Designing a nanobody against excinuclease ABC subunit C

The starting design is a 124-residue nanobody with no settled position on its target, bacterial excinuclease ABC subunit C, a DNA repair protein. Nothing here is measured: every structure and outcome is computed.

Target sequence: MFHVYLLRSCIHPQMTYIGFTTKDVSKRIAEHNRKLTKTTAPHIPWKVEVVVSFADRKRAEDFEYYLKAGSGYVFAKRHFWSENPGPTKLAK

Starting nanobody: QVQLQESGGGLVQAGGSLRLSCAASGRISSDSLMGWFRQAPGKEREFVAAVYWIDGRTYYADSVKGRFTISRDNAKNTVFLQMNSLKPEDTAVYYCAGVDLGRPTRGSGIWEYWGKGTQVTVSS

The two are predicted to dock like this:
Amino acid sequence: MFHVYLLRSCIHPQMTYIGFTTKDVSKRIAEHNRKLTKTTAPHIPWKVEVVVSFADRKRAEDFEYYLKAGSGYVFAKRHFWSENPGPTKLAK
Amino acid sequence: QVQLQESGGGLVQAGGSLRLSCAASGRISSDSLMGWFRQAPGKEREFVAAVYWIDGRTYYADSVKGRFTISRDNAKNTVFLQMNSLKPEDTAVYYCAGVDLGRPTRGSGIWEYWGKGTQVTVSS
Repeated sequence: MFHVYLLRSCIHPQMTYIGFTTKDVSKRIAEHNRKLTKTTAPHIPWKVEVVVSFADRKRAEDFEYYLKAGSGYVFAKRHFWSENPGPTKLAK
Repeated sequence: QVQLQESGGGLVQAGGSLRLSCAASGRISSDSLMGWFRQAPGKEREFVAAVYWIDGRTYYADSVKGRFTISRDNAKNTVFLQMNSLKPEDTAVYYCAGVDLGRPTRGSGIWEYWGKGTQVTVSS
């Protein structure tokens, strides 16, 4: 299976990350949280919010690309990302 | 379900110290992150500090680095926040919170369970 996964920083909840893996998703998240990926290291720890799994590698890669670009970015904000992450919901 | 109870809040003069405790009832999974948030009147709730339950790795907001120390005692199911060199701007309700990093949570916020909060007031 081929996984597109969506992460949110636990301590910087405005920070999100979209990634692709063929590995077990929980093991891949643990790699991020050990600073093994340069782009995600500044905002560890990360929690997974969404995982979308595909049987076809090309479909998964195309979806990852879609989510990172224009209309896919809007789709992800509307349908995937939490609008009010827990720790910031009670601001006021 | 895990329930959290904070204690140790109070009134202290600037430069003083307080130690907050957060007792958890129920099992905290090894993949959990436990932490502290604070909210001053009229402001957004903000992150203070967090600790991995399994290995004790810690994370701090820049505003508290060097002054606050988070720790946990797995045997007592308890998280602590040692607050030193307190400033009036540290005045807030402090909340204990927890999250299981290993499970996706659909449509919910990141941090899954919260305590009721404890007031910390730092006078000048």

Residues are numbered sequentially along each chain, without an antibody numbering scheme. Each trial changes the nanobody and is compared with the parent sequence, the best design so far.

1. R103->D, in CDR3, is predicted to weaken binding. The charge flips from positive to negative, but neither version settles on the target, so no contact explains the result.

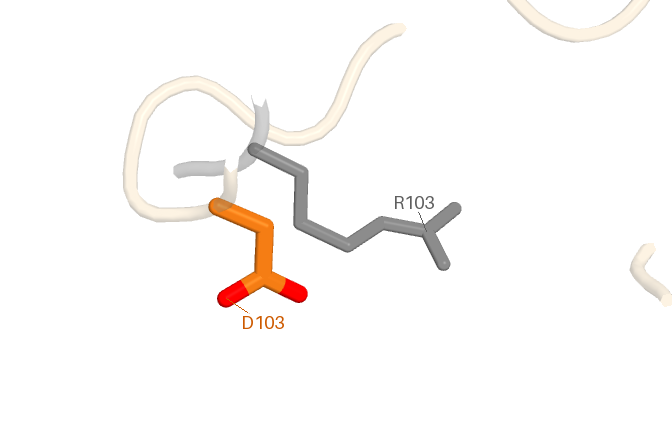
R103->D, with the old side chain gray and the new one orange; target residues, blue in these close-ups, are too distant to appear. Only one of the repeated predictions is pictured each time, with dashes for its possible hydrogen bonds; a bond that most other predictions lack is treated as absent in the text.

2. Y59->F, in CDR2, gives stronger predicted binding than the parent sequence. The nanobody now takes a defined position, with F59 against target loop residues I11, I44 and P45. Only a hydroxyl is removed, which suggests that this greasy patch prefers a wholly nonpolar ring. F59 is kept.

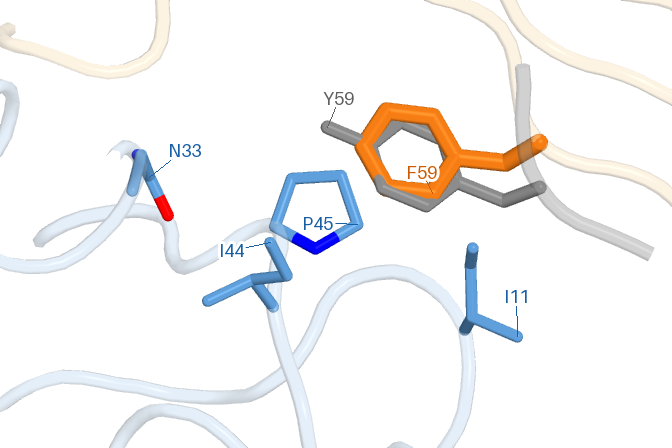
Y59->F beside target I11, N33, I44 and P45.

3. With F59->Y and the CDR3 change P104->T, predicted affinity declines. F59's nonpolar contacts and P104's contact with target V48 give way to an uncertain placement. This fits the preference for phenylalanine, though losing the rigid proline may also matter.

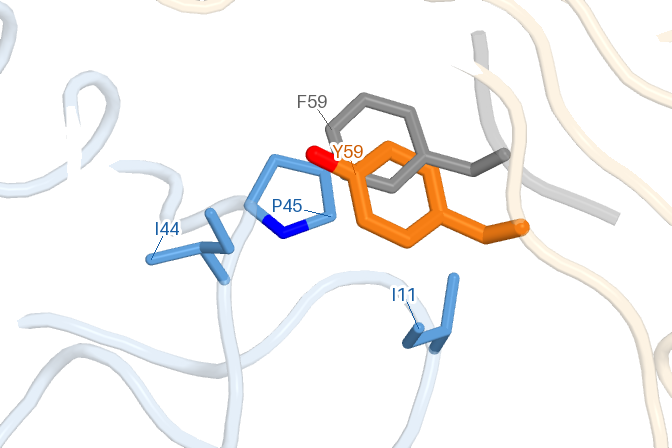
F59->Y beside target I11, I44 and P45.

4. With Y52->R and F59->L, both in CDR2, modelled binding suffers badly. In the parent sequence, Y52 lies against target N33 and P45 and hydrogen-bonds to the N33 backbone, while F59 covers the greasy patch. The variant has no reliable position. Either a charge near P45 or a smaller side chain at 59 could be responsible.

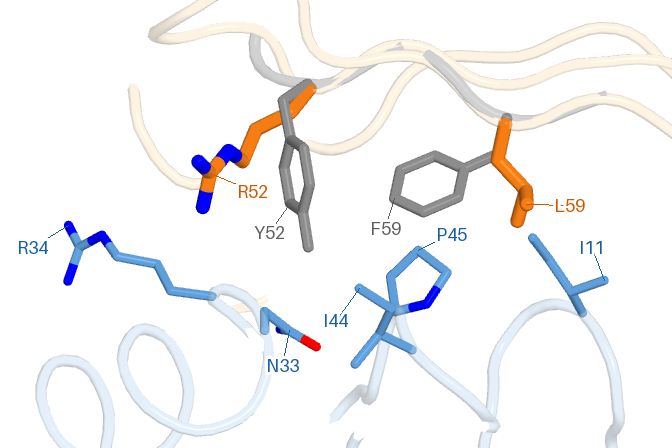
F59->L and Y52->R, laid onto the earlier design's pose, near target I11, N33, I44 and P45.

5. With T105->R and S108->P, both in CDR3, the predicted grip is tighter than before. R105 retains the threonine's backbone hydrogen bond to target V48, rests against E49 and adds salt bridges to E49 and E83, despite the target's positive R8 nearby. Position 108 only grazes the target before and after. The charge pairing is a plausible cause, but proline may also stiffen the loop. Both changes are kept.

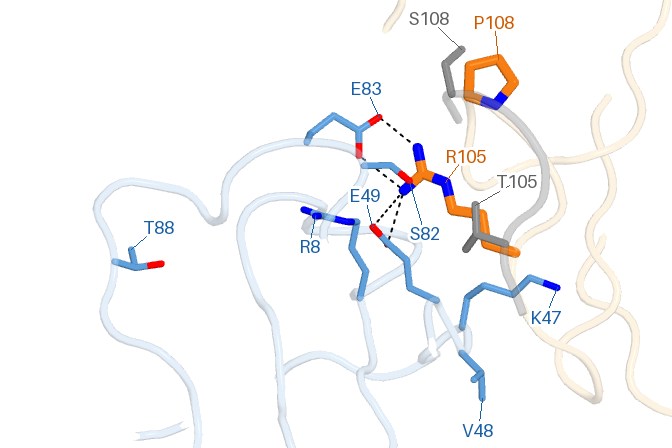
T105->R and S108->P near target R8, V48, E49 and E83.

6. L101->R, in CDR3, is predicted to destabilize the complex greatly. The leucine lies against target K47, whereas the arginine variant finds no dependable placement. A leucine can nestle along a lysine's hydrocarbon stem, while arginine probably brings an unwelcome second positive charge.

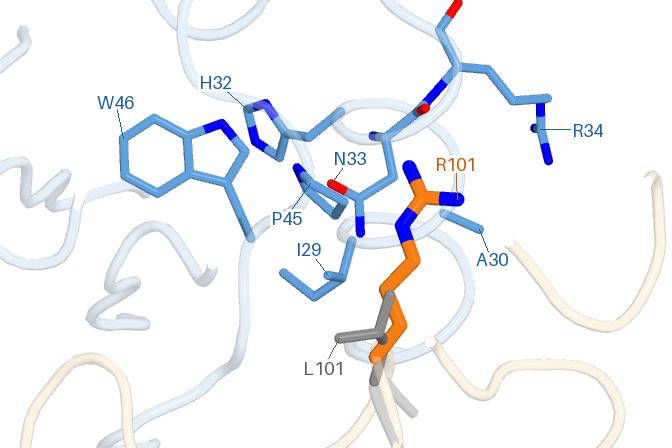
L101->R, laid onto the earlier design's pose, near target N33, P45 and W46.

7. L33->F in CDR1 with I110->K in CDR3 gives far weaker predicted binding. In the parent sequence, the nanobody's L33 touches target C10 and P45, and I110 sits among target R8, C10, P13 and K47. The variant has no clear position. Lysine may be repelled by R8 and K47, or the new ring may crowd its neighbors.

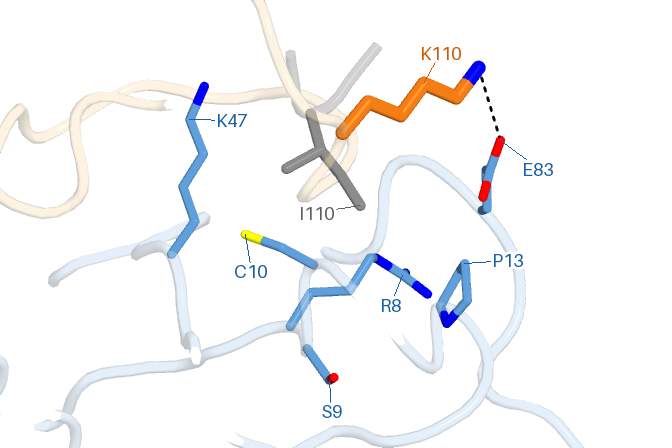
I110->K near target R8, C10, P13 and K47.

8. For F59->G, computed affinity falls sharply. Glycine has no side chain to cover target I11, I44 and P45, and the nanobody loses its defined position. As a lone change, this is good evidence that F59 anchors the interface.

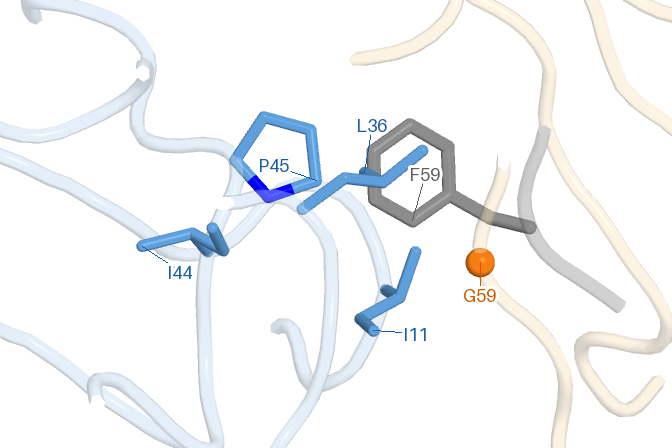
F59->G beside target I11, I44 and P45.

9. With G102->Y, in CDR3, predicted binding improves. Glycine only brushes target S26, but tyrosine lies along the helix at S26, I29 and A30 and hydrogen-bonds to N33. New backbone hydrogen bonds also join nanobody L101 to target V48 and nanobody R105 to target E49. The ring appears to fill unused space and help seat the loop against the target's strand. Y102 is kept.

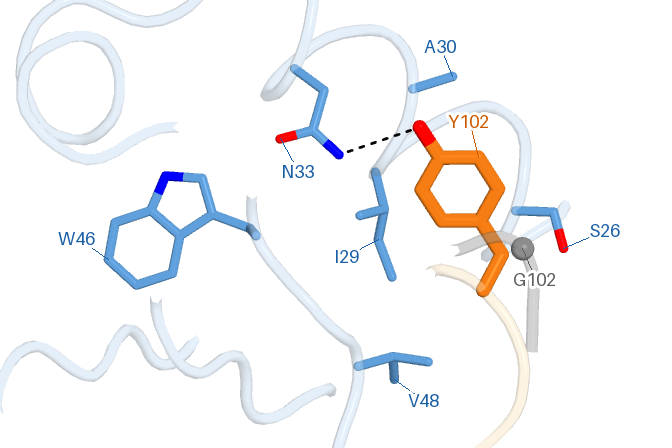
G102->Y near target S26, I29, A30 and N33.

10. With F59->V and L101->F, the modelled grip is much looser. Valine only skims target I11 and misses I44 and P45. F101 keeps its backbone bond to target V48 and gains contact with C10 and P45. However, Y102 loses target A30 and its bond to N33, and R105 loses its backbone bond to V48. Valine may be too short, and the new ring may displace CDR3.

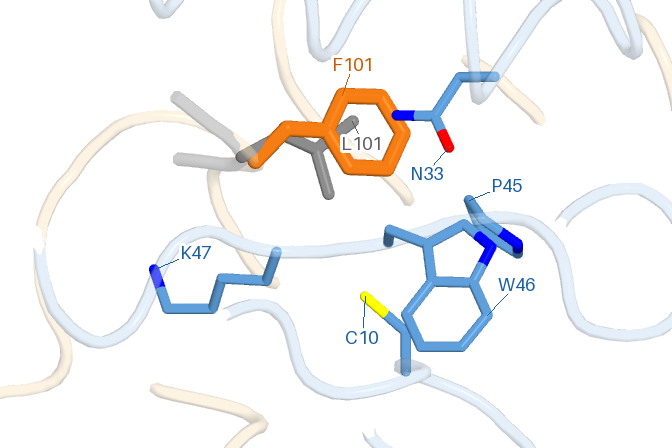
L101->F near target C10, P45 and K47.

11. R105->Y with I110->F is predicted to destabilize the complex. Y105 keeps the backbone bond to target V48 but loses all contact with E49, including the salt bridge, and the hydrogen bond to S82. F110 trades target P13 for E49, and nanobody P104 gains contact with V48. The lost polar contacts may outweigh the relief of removing a positive charge near target R8, though the changes cannot be separated.

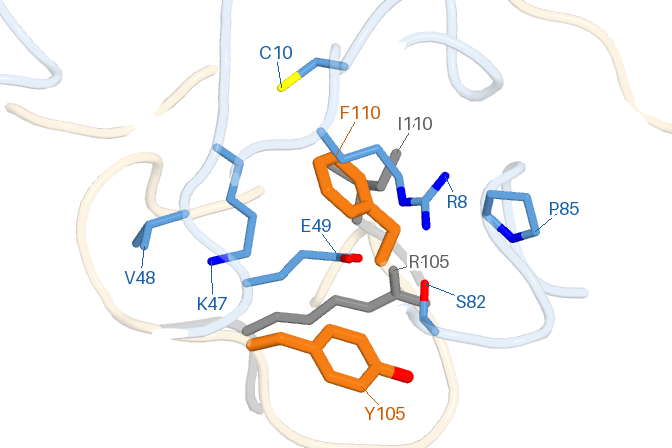
I110->F and R105->Y near target R8, C10, K47 and E49.

12. L101->P with R105->K gives far weaker computed binding. P101 keeps the backbone bond to target V48 and touches K47. K105 still forms a salt bridge with target E49, but lacks the arginine's bonds to S82 and the V48 and E49 backbone. P104 gains target V48, while Y52 loses its bond to N33 and Y102 loses S26. Preserving the charge is not enough in this pair, perhaps because proline reshapes the loop.

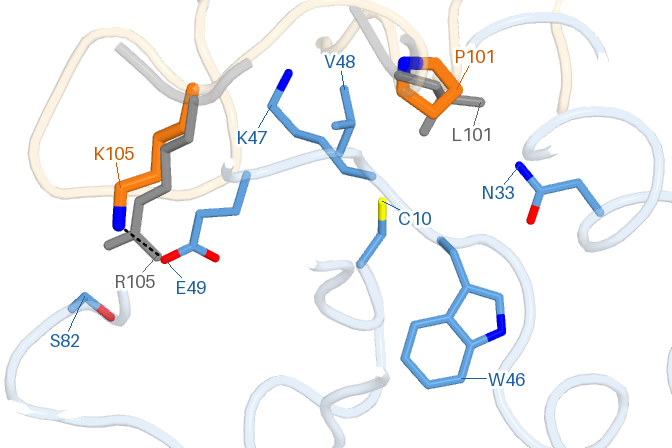
R105->K and L101->P near target K47, V48, E49 and S82.

13. With R57->H and F59->I, both in CDR2, predicted affinity declines steeply. R57 hydrogen-bonds to the backbone of target N33, whereas histidine makes no lasting contact. Isoleucine retains only target P45 of the three residues under F59. Both replacements seem to lack the necessary reach.

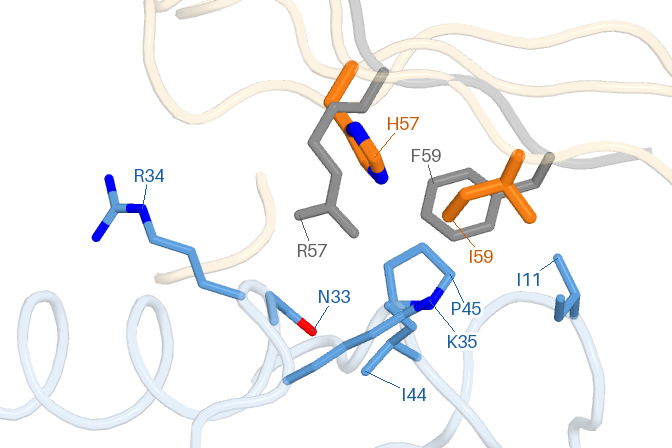
F59->I and R57->H near target I11, N33, I44 and P45.

14. With Y52->L and the CDR3 change R106->S, modelled binding improves. Leucine stays against target P45 but gives up the tyrosine's hydrogen bond to N33, and L101 gains contact with P45. Position 106 has no persistent target contact in either form. The contacts do not clearly explain the gain, though they suggest the hydrogen bond is dispensable. Both changes are kept.

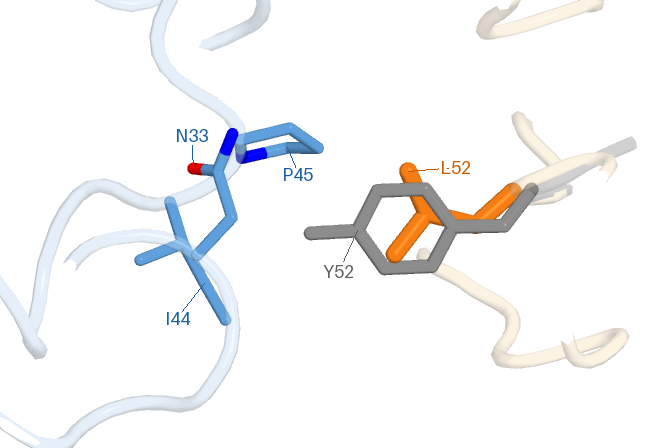
Y52->L beside target N33, I44 and P45.

15. With F59->Y and Y102->S, the predicted grip is far looser. Y59 touches the same three target residues as F59, but S102 exchanges the ring's broad helix contact for a backbone hydrogen bond with target S26. Nanobody D31 and R57 gain contacts with target R34, while L52 loses P45 and L101 and R105 lose backbone bonds to V48 and E49, respectively. The missing ring may unseat CDR3, and the hydroxyl at 59 may add to the cost.

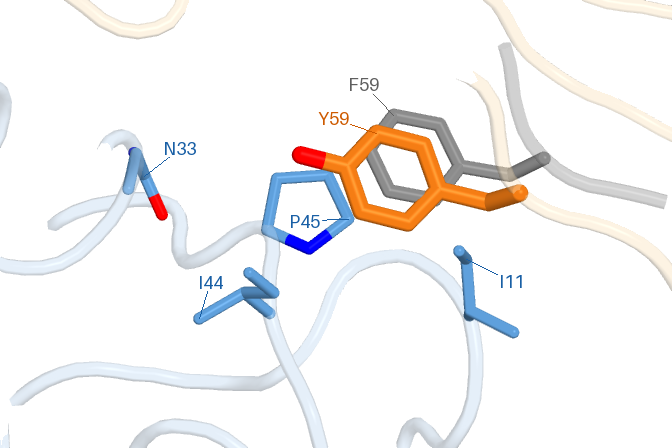
F59->Y beside target I11, N33, I44 and P45.

16. D100->E, in CDR3, is predicted to stabilize the complex. Both residues hydrogen-bond to target K47 through the backbone, and L101 loses its contact with target P45. The contacts do not explain why the longer acidic side chain helps. E100 is kept.

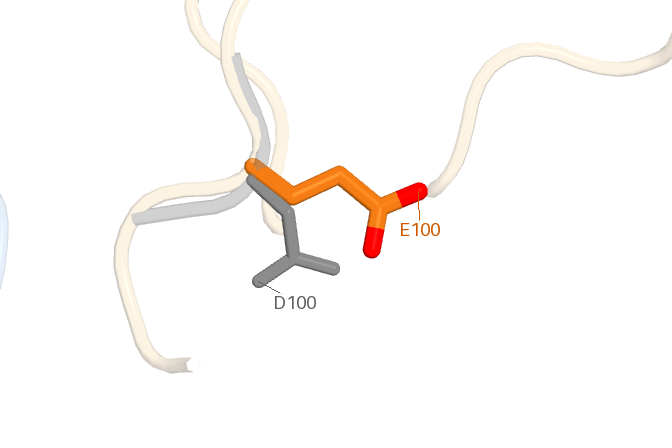
D100->E, with no target residue close enough to be drawn.

The best design carries Y59->F, T105->R, S108->P, G102->Y, Y52->L, R106->S and D100->E. It has a well-defined modelled interface and is predicted to bind far better than the start.

Final nanobody: QVQLQESGGGLVQAGGSLRLSCAASGRISSDSLMGWFRQAPGKEREFVAAVLWIDGRTFYADSVKGRFTISRDNAKNTVFLQMNSLKPEDTAVYYCAGVELYRPRSGPGIWEYWGKGTQVTVSS

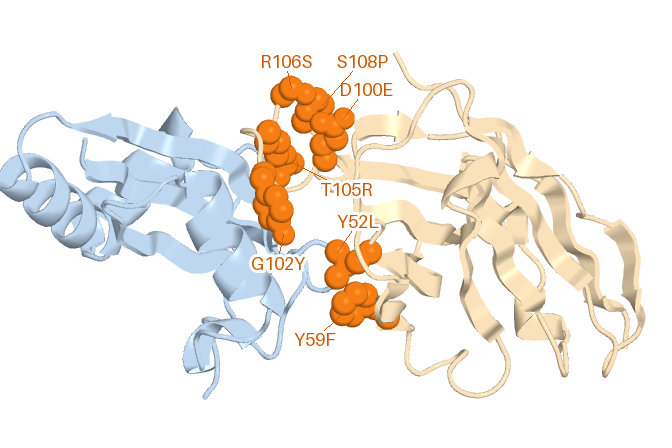
The final complex, with the target pale blue, the nanobody pale orange and side chains that differ from the start as orange spheres.

Against this target, the predictions favor nonpolar cover for the loops at C10, I11, I44 and P45. The nanobody's F59 is the best-supported anchor, joined by L33, L52 and framework F47. They also favor a large ring, Y102, on the helix from target S26 to N33, where nanobody R57 adds a backbone contact.

Along the target's strand from K47 to E49, the predictions favor backbone hydrogen bonds from CDR3, with leucine at 101 and arginine at 105 reaching target E49, S82 and E83. Nanobody V99, I110 and W111 add packing around target C10 and K47, and E112 pairs with K47.

The clearest things to avoid are glycine or tyrosine at 59 and arginine at 101. Aliphatic residues at 59, lysine at 110, serine at 102 and replacements for R105 also fare poorly in the predictions, although each appears only alongside another change.